The target was a biotin/lipoyl-containing protein from Neisseria.

Target sequence: MSNIKPVIIPKWGLTMEEGTISEWLVDVGTPVSVGMEILNIETDKLTNAVEAADAGVLRRILHGGGETLPVKTLIGILADADTSEAEIDAFIASWVPPSADEVDE

Starting minibinder: SSIYEREARRLVEEARRAFESGADKEELFRLRRESSERRSAFSREIREAGGPGAERAGMSLYNQRRWASKQVIQLIQEARERAERAAQ

Predicted structure:
Amino acid sequence: MSNIKPVIIPKWGLTMEEGTISEWLVDVGTPVSVGMEILNIETDKLTNAVEAADAGVLRRILHGGGETLPVKTLIGILADADTSEAEIDAFIASWVPPSADEVDE
Amino acid sequence: SSIYEREARRLVEEARRAFESGADKEELFRLRRESSERRSAFSREIREAGGPGAERAGMSLYNQRRWASKQVIQLIQEARERAERAAQ
């Protein structure tokens, strides 16, 4: 199985239901290490960076700056450089978000 | 200074001037989005060139994007707080 990892809108607080993508800091094709800041999310109260939980190449940006989305929405894909487009498309098509009630980092 | 540093500085200076002139957070977002599109073109060029020089250039671009983003985030937060005070 390919090493495909999701990037999602995090839930940073119990009452957070959505976040707005402020800016991606990396582009499709960029190698990403664990802990790299890869995008900024704006909420009612703050703007904060999302740090990569997984290493890989950023292979998809599904939503861009200015979009407001529910927590846990799939917004990007990290994968090995040689993972096929079809494998990534299948992952996206079968994606089931984690519980919206779980607070992230 | 590199072209990545110059674009990052240009964005921060433009955002600071806009903030001082009363820009709201949406205007500051717009300025950063437009700059980000220019910097994404740099990223594609670096990737197409390849090799070990591409790694150094990519890291330089990333560090400049990150620095500029933090500067503009602070201005956005200040603009939000300014608007909240004005609404009370």
């Amino acid at each position: 199985m390919s090493n495909i990892k999701p990037v999602i809108i995090p839930k940073w607080g119990l009452t957070m239901e959505e976040g707005t993508i402020s800016e991606w800091l990396v582009d499709v094709g960029t190698p990403v290490s664990v802990g790299m800041e890869i995008l900024n999310i704006e909420t009612d109260k703050l703007t904060n960076a999302v740090e990569a939980a997984d290493a890989g190449v950023l292979r998809r940006i599904l939503h861009g700056g200015g979009e407001t989305l529910p927590v846990k929405t799939l917004i990007g894909i990290l994968a090995d450089a040689d993972t096929s487009e079809a494998e990534i498309d299948a992952f996206i098509a079968s994606w089931v978000p984690p519980s919206a009630d779980e607070v992230d980092e | 200074s590199s072209i990545y540093e110059r674009e990052a500085r240009r964005l921060v200076e433009e955002a600071r001037r806009a903030f001082e002139s009363g820009a709201d957070k949406e205007e500051l977002f717009r300025l950063r989005r437009e700059s980000s599109e220019r910097r994404s073109a740099f990223s594609r060029e670096i990737r197409e060139a390849g090799g070990p020089g591409a790694e150094r250039a990519g890291m330089s671009l990333y560090n400049q994007r990150r620095w500029a983003s933090k500067q503009v985030i602070q201005l956005i937060q200040e603009a939000r707080e300014r608007a909240e005070r004005a609404a009370q």

None of these binders was made or assayed, so every structure and every effect on binding is a prediction.

The first step combined R32K and Q77N in the binder. R32, on helix 2, hydrogen-bonded to target S22 and lay against E23 in a salt bridge, while Q77, on helix 3, only grazed target L46 and T47. Computed binding was essentially unchanged, and the starting design remained the reference, the best so far. K32 kept the hydrogen bond and salt bridge and also reached target N40, and N77 was as peripheral as the glutamine, as might be expected of two conservative changes.

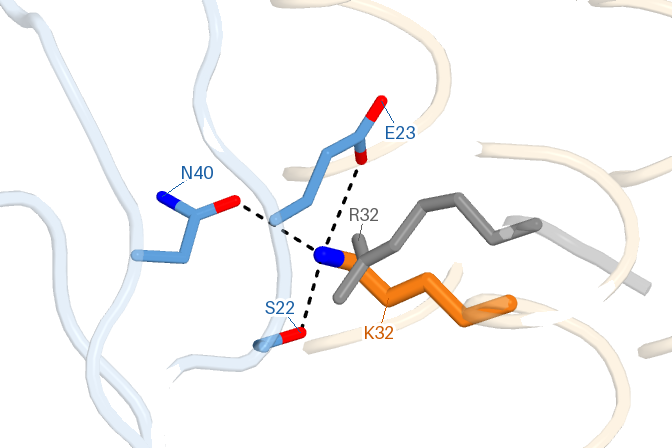
R32K near target S22, E23 and N40, with the old side chain in gray, the new one in orange and target residues in blue. Only one of the repeated predictions is pictured each time, with dashes for its possible hydrogen bonds; the text goes by what most predictions agree on, which may be fewer bonds.

The next step made S36H and R47M on helix 2. S36 had only slight contact with target E23 and W24, whereas R47 hydrogen-bonded to the backbone of target V28 and rested on G29. The variant was predicted to bind far worse and was set aside. The model could not place it reliably on the target. Histidine may have crowded the space around the small serine, and methionine could not replace the arginine's hydrogen bond, but the two effects were not separated.

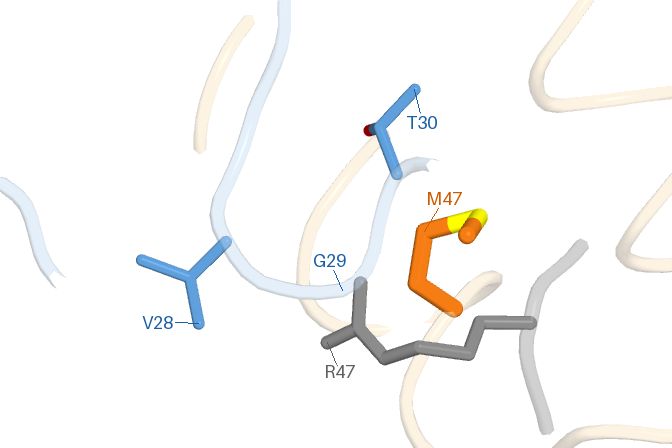
R47M beside target V28, G29 and T30.

On helix 3, R65L was paired with R66K. R65 lay against target L25 and formed a salt bridge with D27, and R66 formed one with target E37. The calculation strongly disfavored the pair, so neither was kept. No dependable binding arrangement emerged. Leucine removed a positive charge next to an acidic residue, plausibly the greater disruption, although the shorter reach of lysine could also have mattered.

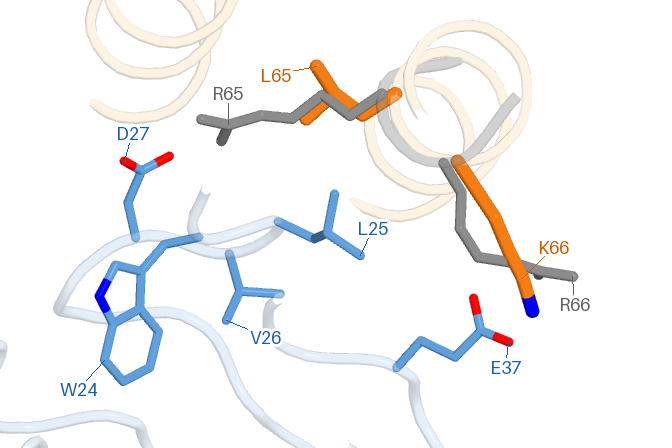
R65L and R66K, with the variant overlaid on the earlier design's pose, near target W24, L25, V26, D27 and E37.

R33Y and K70L followed. Binder R33 just brushed target G65, and K70 made a salt bridge with target E37. By the model, this variant was much less likely to bind, and the reference stood. Its position on the target was uncertain. Exchanging a charge partner of E37 for a hydrophobic side chain was the more obvious suspect, though the tyrosine had arrived with it.

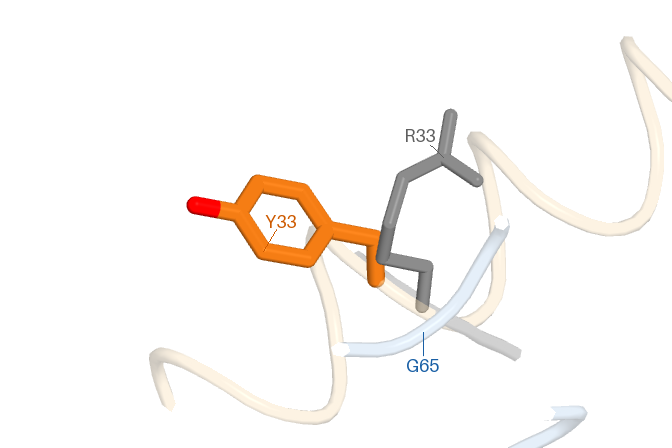
R33Y and target G65.

Q77L then altered only the binder glutamine at the fringe of target L46 and T47. Computed binding went down, and the change was dropped. L77 found no lasting contact with the target, so the contacts did little to explain the decline. Since asparagine had been tolerated, this position may simply suit a polar side chain.

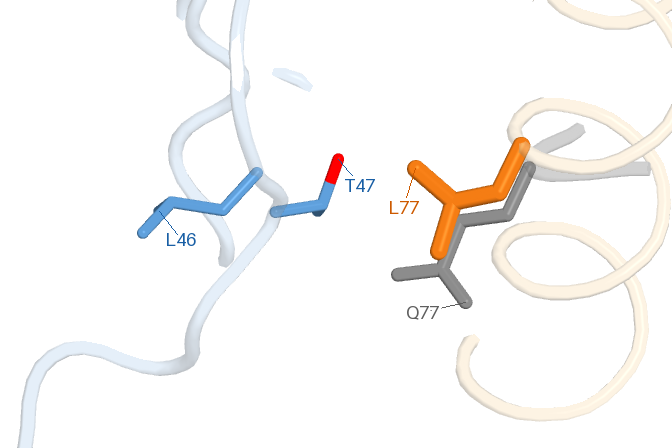
Q77L near target L46 and T47.

Two aromatic residues of the binder were replaced in F29M and Y62L. F29 rested against target E42, while Y62 covered target V26 and M36 and hydrogen-bonded to the backbone of E37. The changes were predicted to destabilize the complex severely and were discarded. The model gave no trustworthy placement. Leucine offered neither the broad ring nor the hydroxyl of tyrosine, a likely cost, though methionine may have contributed.

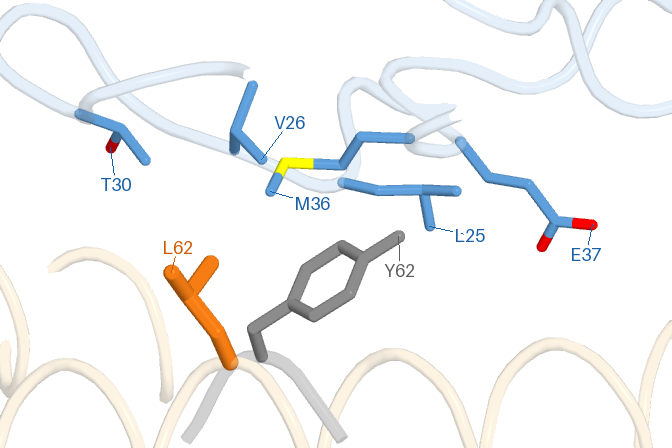
Y62L with target L25, V26, T30, M36 and E37.

The following step introduced F29Q, again replacing the ring against target E42, and G58Q, at a helix 3 position with no persistent target contact. The calculation favored this variant, which became the reference. Q29 hydrogen-bonded to target S22 and E42, while Q58 stayed clear of the target. Binder S36 also gained a hydrogen bond to target E23, and R65 one to the backbone of W24, although R47 no longer rested on G29. An amide probably suited the hydroxyl and carboxylate better than a phenyl ring had, but replacing glycine may also have steadied the helix.

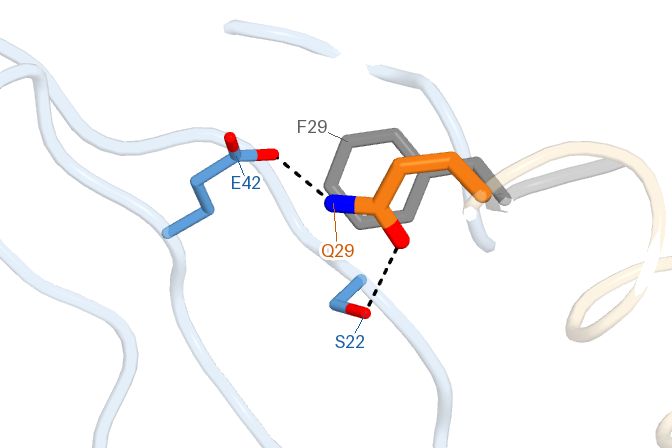
F29Q beside target S22 and E42.

K25R and R33E were applied to this reference, in which binder K25 formed a salt bridge with target E42 and R33 lay against target G65. The variant was predicted to bind about as well and was not adopted. R25 preserved the salt bridge, E33 made no consistent contact, and binder R32 lost its salt bridge with target E23. Either basic residue apparently served at position 25, and the contact from position 33 seemed dispensable.

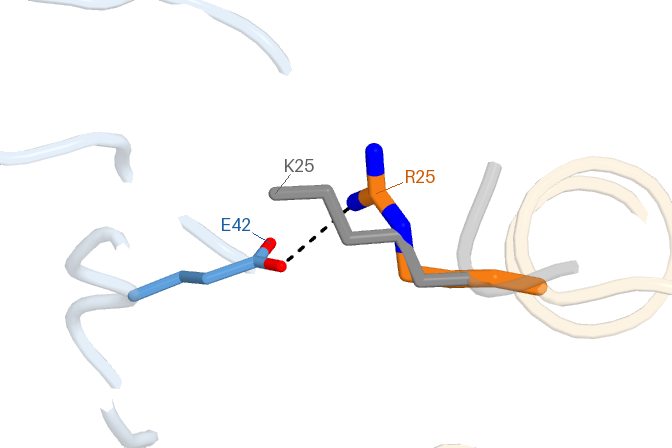
K25R and target E42.

R33Y was then tried with R47H, replacing the arginines that touched target G65 and hydrogen-bonded to the backbone of target V28. Computed binding held level, leaving the reference in place. Y33 had no stable contact, and H47 settled on target G29. Binder E55 and M59 picked up packing on target P31 and M36, respectively, while S36 lost its bond to E23. Tolerance of these changes suggested that K70L and S36H had been the more damaging members of their earlier pairs, although the reference had changed since.

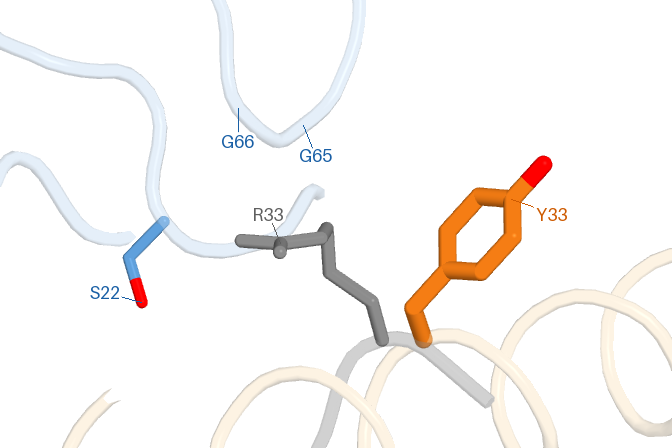
R33Y near target S22, G65 and G66.

S40L and Y62F each removed a hydroxyl from the binder. S40 hydrogen-bonded to target D27, and Y62 spanned target L25, V26 and M36 while bonding to the backbone of E37. The pair was predicted to bind much worse and was rejected. No reliable model of the complex was obtained. Both variants lacking Y62 had now fared badly, hinting that a ring alone was insufficient, but placing leucine beside the charged D27 could equally have been responsible here.

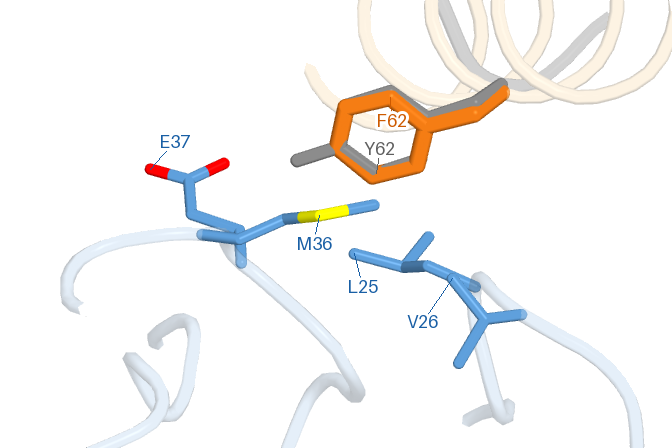
Y62F with target L25, V26, M36 and E37.

R44E reversed the charge of a helix 2 residue that had no regular contact with the target. The calculation was indifferent, and the reference was retained. E44 also stayed out of the interface, and the only addition was packing of binder M59 on target M36. The position was probably too remote for its charge to matter.

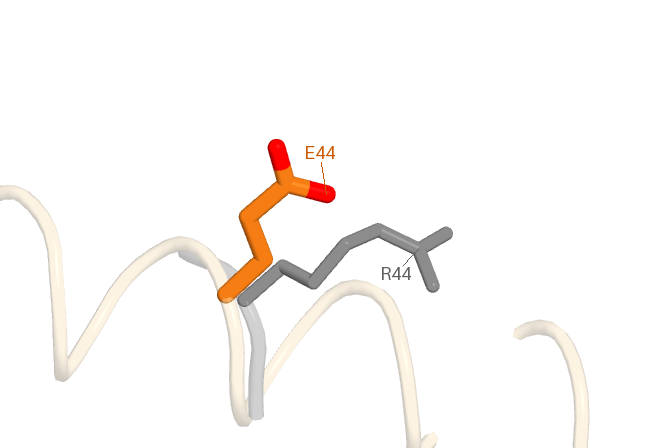
R44E, with no target residue close enough to be drawn.

The next step joined S40R, at the serine bonded to target D27, with I73L, at the helix 3 residue resting on target N40 and T47. The model rated this variant less likely to bind, and it was not kept. L73 maintained both contacts, but R40 merely skimmed D27 despite its complementary charge. Nearby, binder R39 traded its salt bridge with target E23 for a bond to the W24 backbone, R65 did the reverse, and S36 lost its bond to E23. A long side chain at position 40 may have disturbed this polar network, though the leucine's share was unknown.

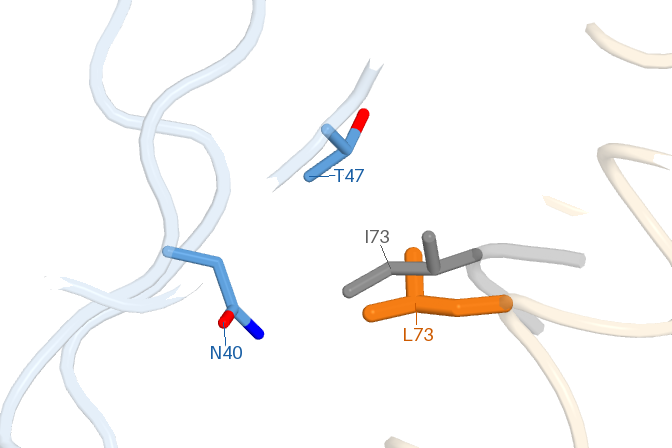
I73L beside target N40 and T47.

R47F and R65K replaced two binder arginines. R47 bonded to the backbone of target V28, while R65 bonded to the backbone of target W24, lay on L25 and paired with D27. Predicted stability of the complex was about the same, so the reference stayed. F47 packed against V28 and G29, perhaps making up for the lost hydrogen bond. K65 kept the W24 and L25 contacts without the salt bridge, suggesting that a long side chain able to donate a hydrogen bond, unlike the earlier leucine, was enough.

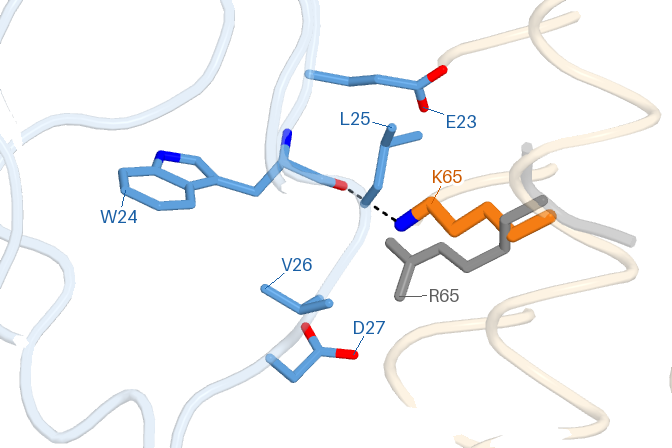
R65K near target E23, W24, L25, V26 and D27.

S36L, on its own, replaced the binder serine that hydrogen-bonded to target E23. The change was disfavored by the calculation and left behind. L36 pressed against E23 but had no polar group to offer its carboxylate. Together with the histidine result, this pointed to a position suited to a small polar residue.

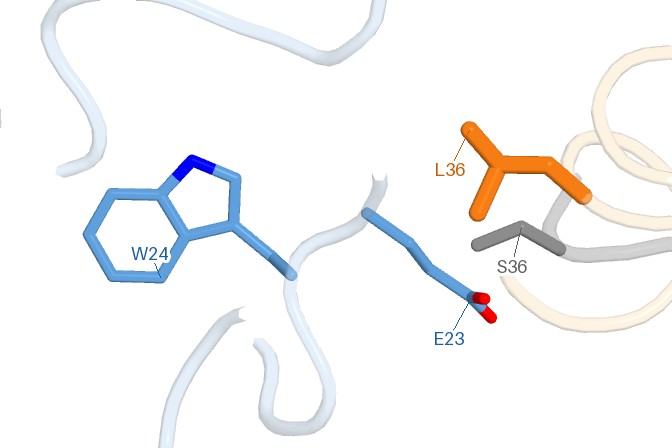
S36L with target E23 and W24.

Q29H exchanged the binder glutamine bonded to target S22 and E42. Computed binding barely moved, and the glutamine was retained. H29 lost the bond to S22 but both bonded to and lay against E42. A polar partner for that glutamate seemed to matter more than its exact shape.

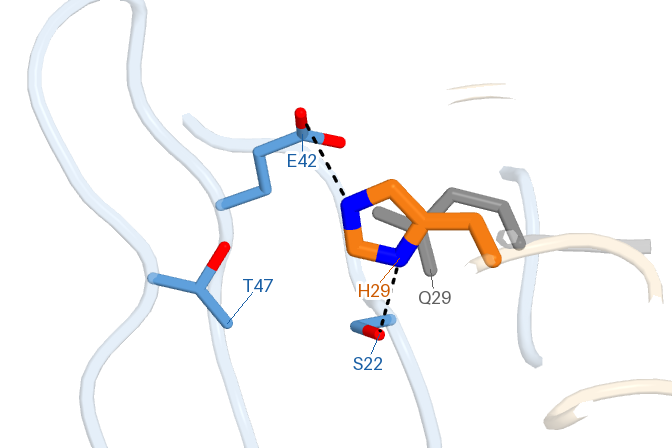
Q29H near target S22, E42 and T47.

R32Q removed the charge from the binder residue that hydrogen-bonded to target S22 and packed against E23 in a salt bridge. This change was predicted to stabilize the complex and was carried into a new reference. Q32 kept the S22 bond and the packing, and replaced the salt bridge with a hydrogen bond to E23. As lysine had brought no gain, the shorter, neutral amide may have fitted better, particularly with binder R39 already supplying a countercharge to E23.

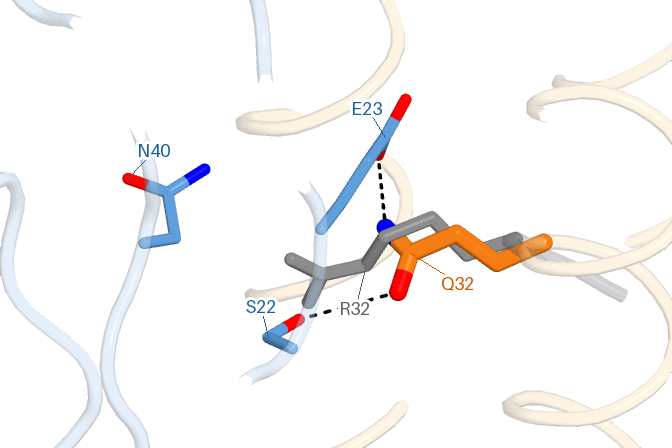
R32Q beside target S22, E23 and N40.

R39Y and I73V were made next, replacing the binder arginine paired with target E23 and the isoleucine on target N40 and T47. The variant was predicted to bind better and became the reference. Y39 only grazed target D27, and V73 kept T47 but not N40. Binder S36 also lost some packing on target E23, and R80 its salt bridge with E42. The contacts therefore did not explain the gain, and neither change could be credited alone.

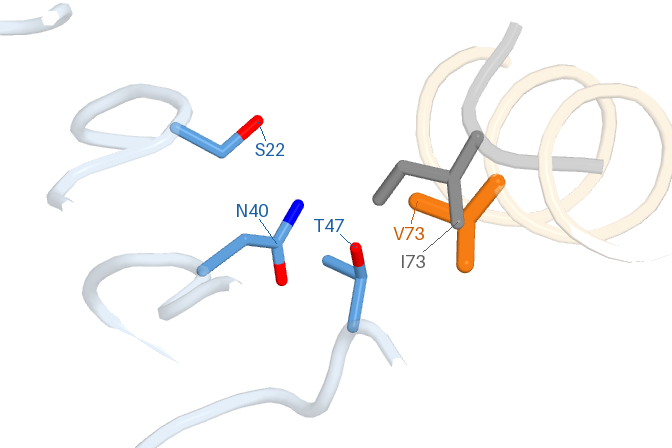
I73V near target S22, N40 and T47.

That variant was the best overall. It carried F29Q, R32Q, R39Y, G58Q and I73V, had a confidently modelled interface, and was predicted to bind far better than the starting design.

Final minibinder: SSIYEREARRLVEEARRAFESGADKEELQRLQRESSERYSAFSREIREAGGPGAERAQMSLYNQRRWASKQVVQLIQEARERAERAAQ

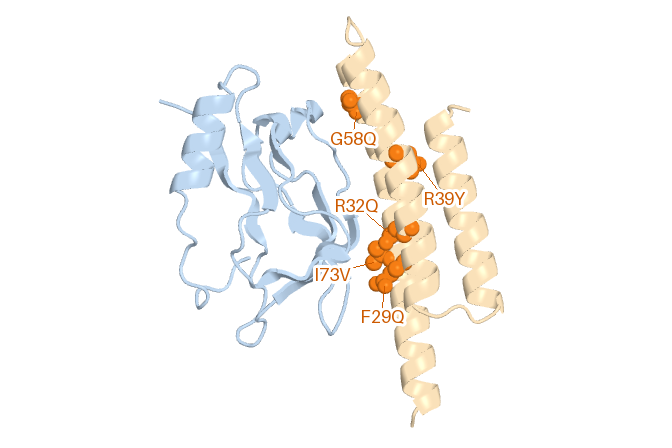
The final complex, with the target in pale blue, the binder in pale orange and side chains that differ from the start as orange spheres.

Overall, the predictions favored a binder that met this acidic surface with well-fitted hydrogen-bond donors and selected positive charges. On helix 2, they favored glutamine at 32 for target S22 and E23, glutamine or histidine at 29 and a basic residue at 25 for target E42, and small serines at 36 and 40 for target E23 and D27. On helix 3, the favored arrangement kept Y62 across target L25, V26 and M36 with its bond to the E37 backbone, arginine or lysine at 65 by target W24 and L25, and R66 and K70 against target E37. Valine at 73 sufficed for target T47, while binder positions 33, 44 and 47 tolerated varied chemistry.

The predictions argued against bulky side chains at binder positions 36 and 40, leucine at 65, 70 or 77, and replacement of Y62. Of these, only S36L and Q77L were examined alone, so the other cautions rested on paired changes. Salt bridges were not a goal in themselves, since the design with the best computed binding had given up several.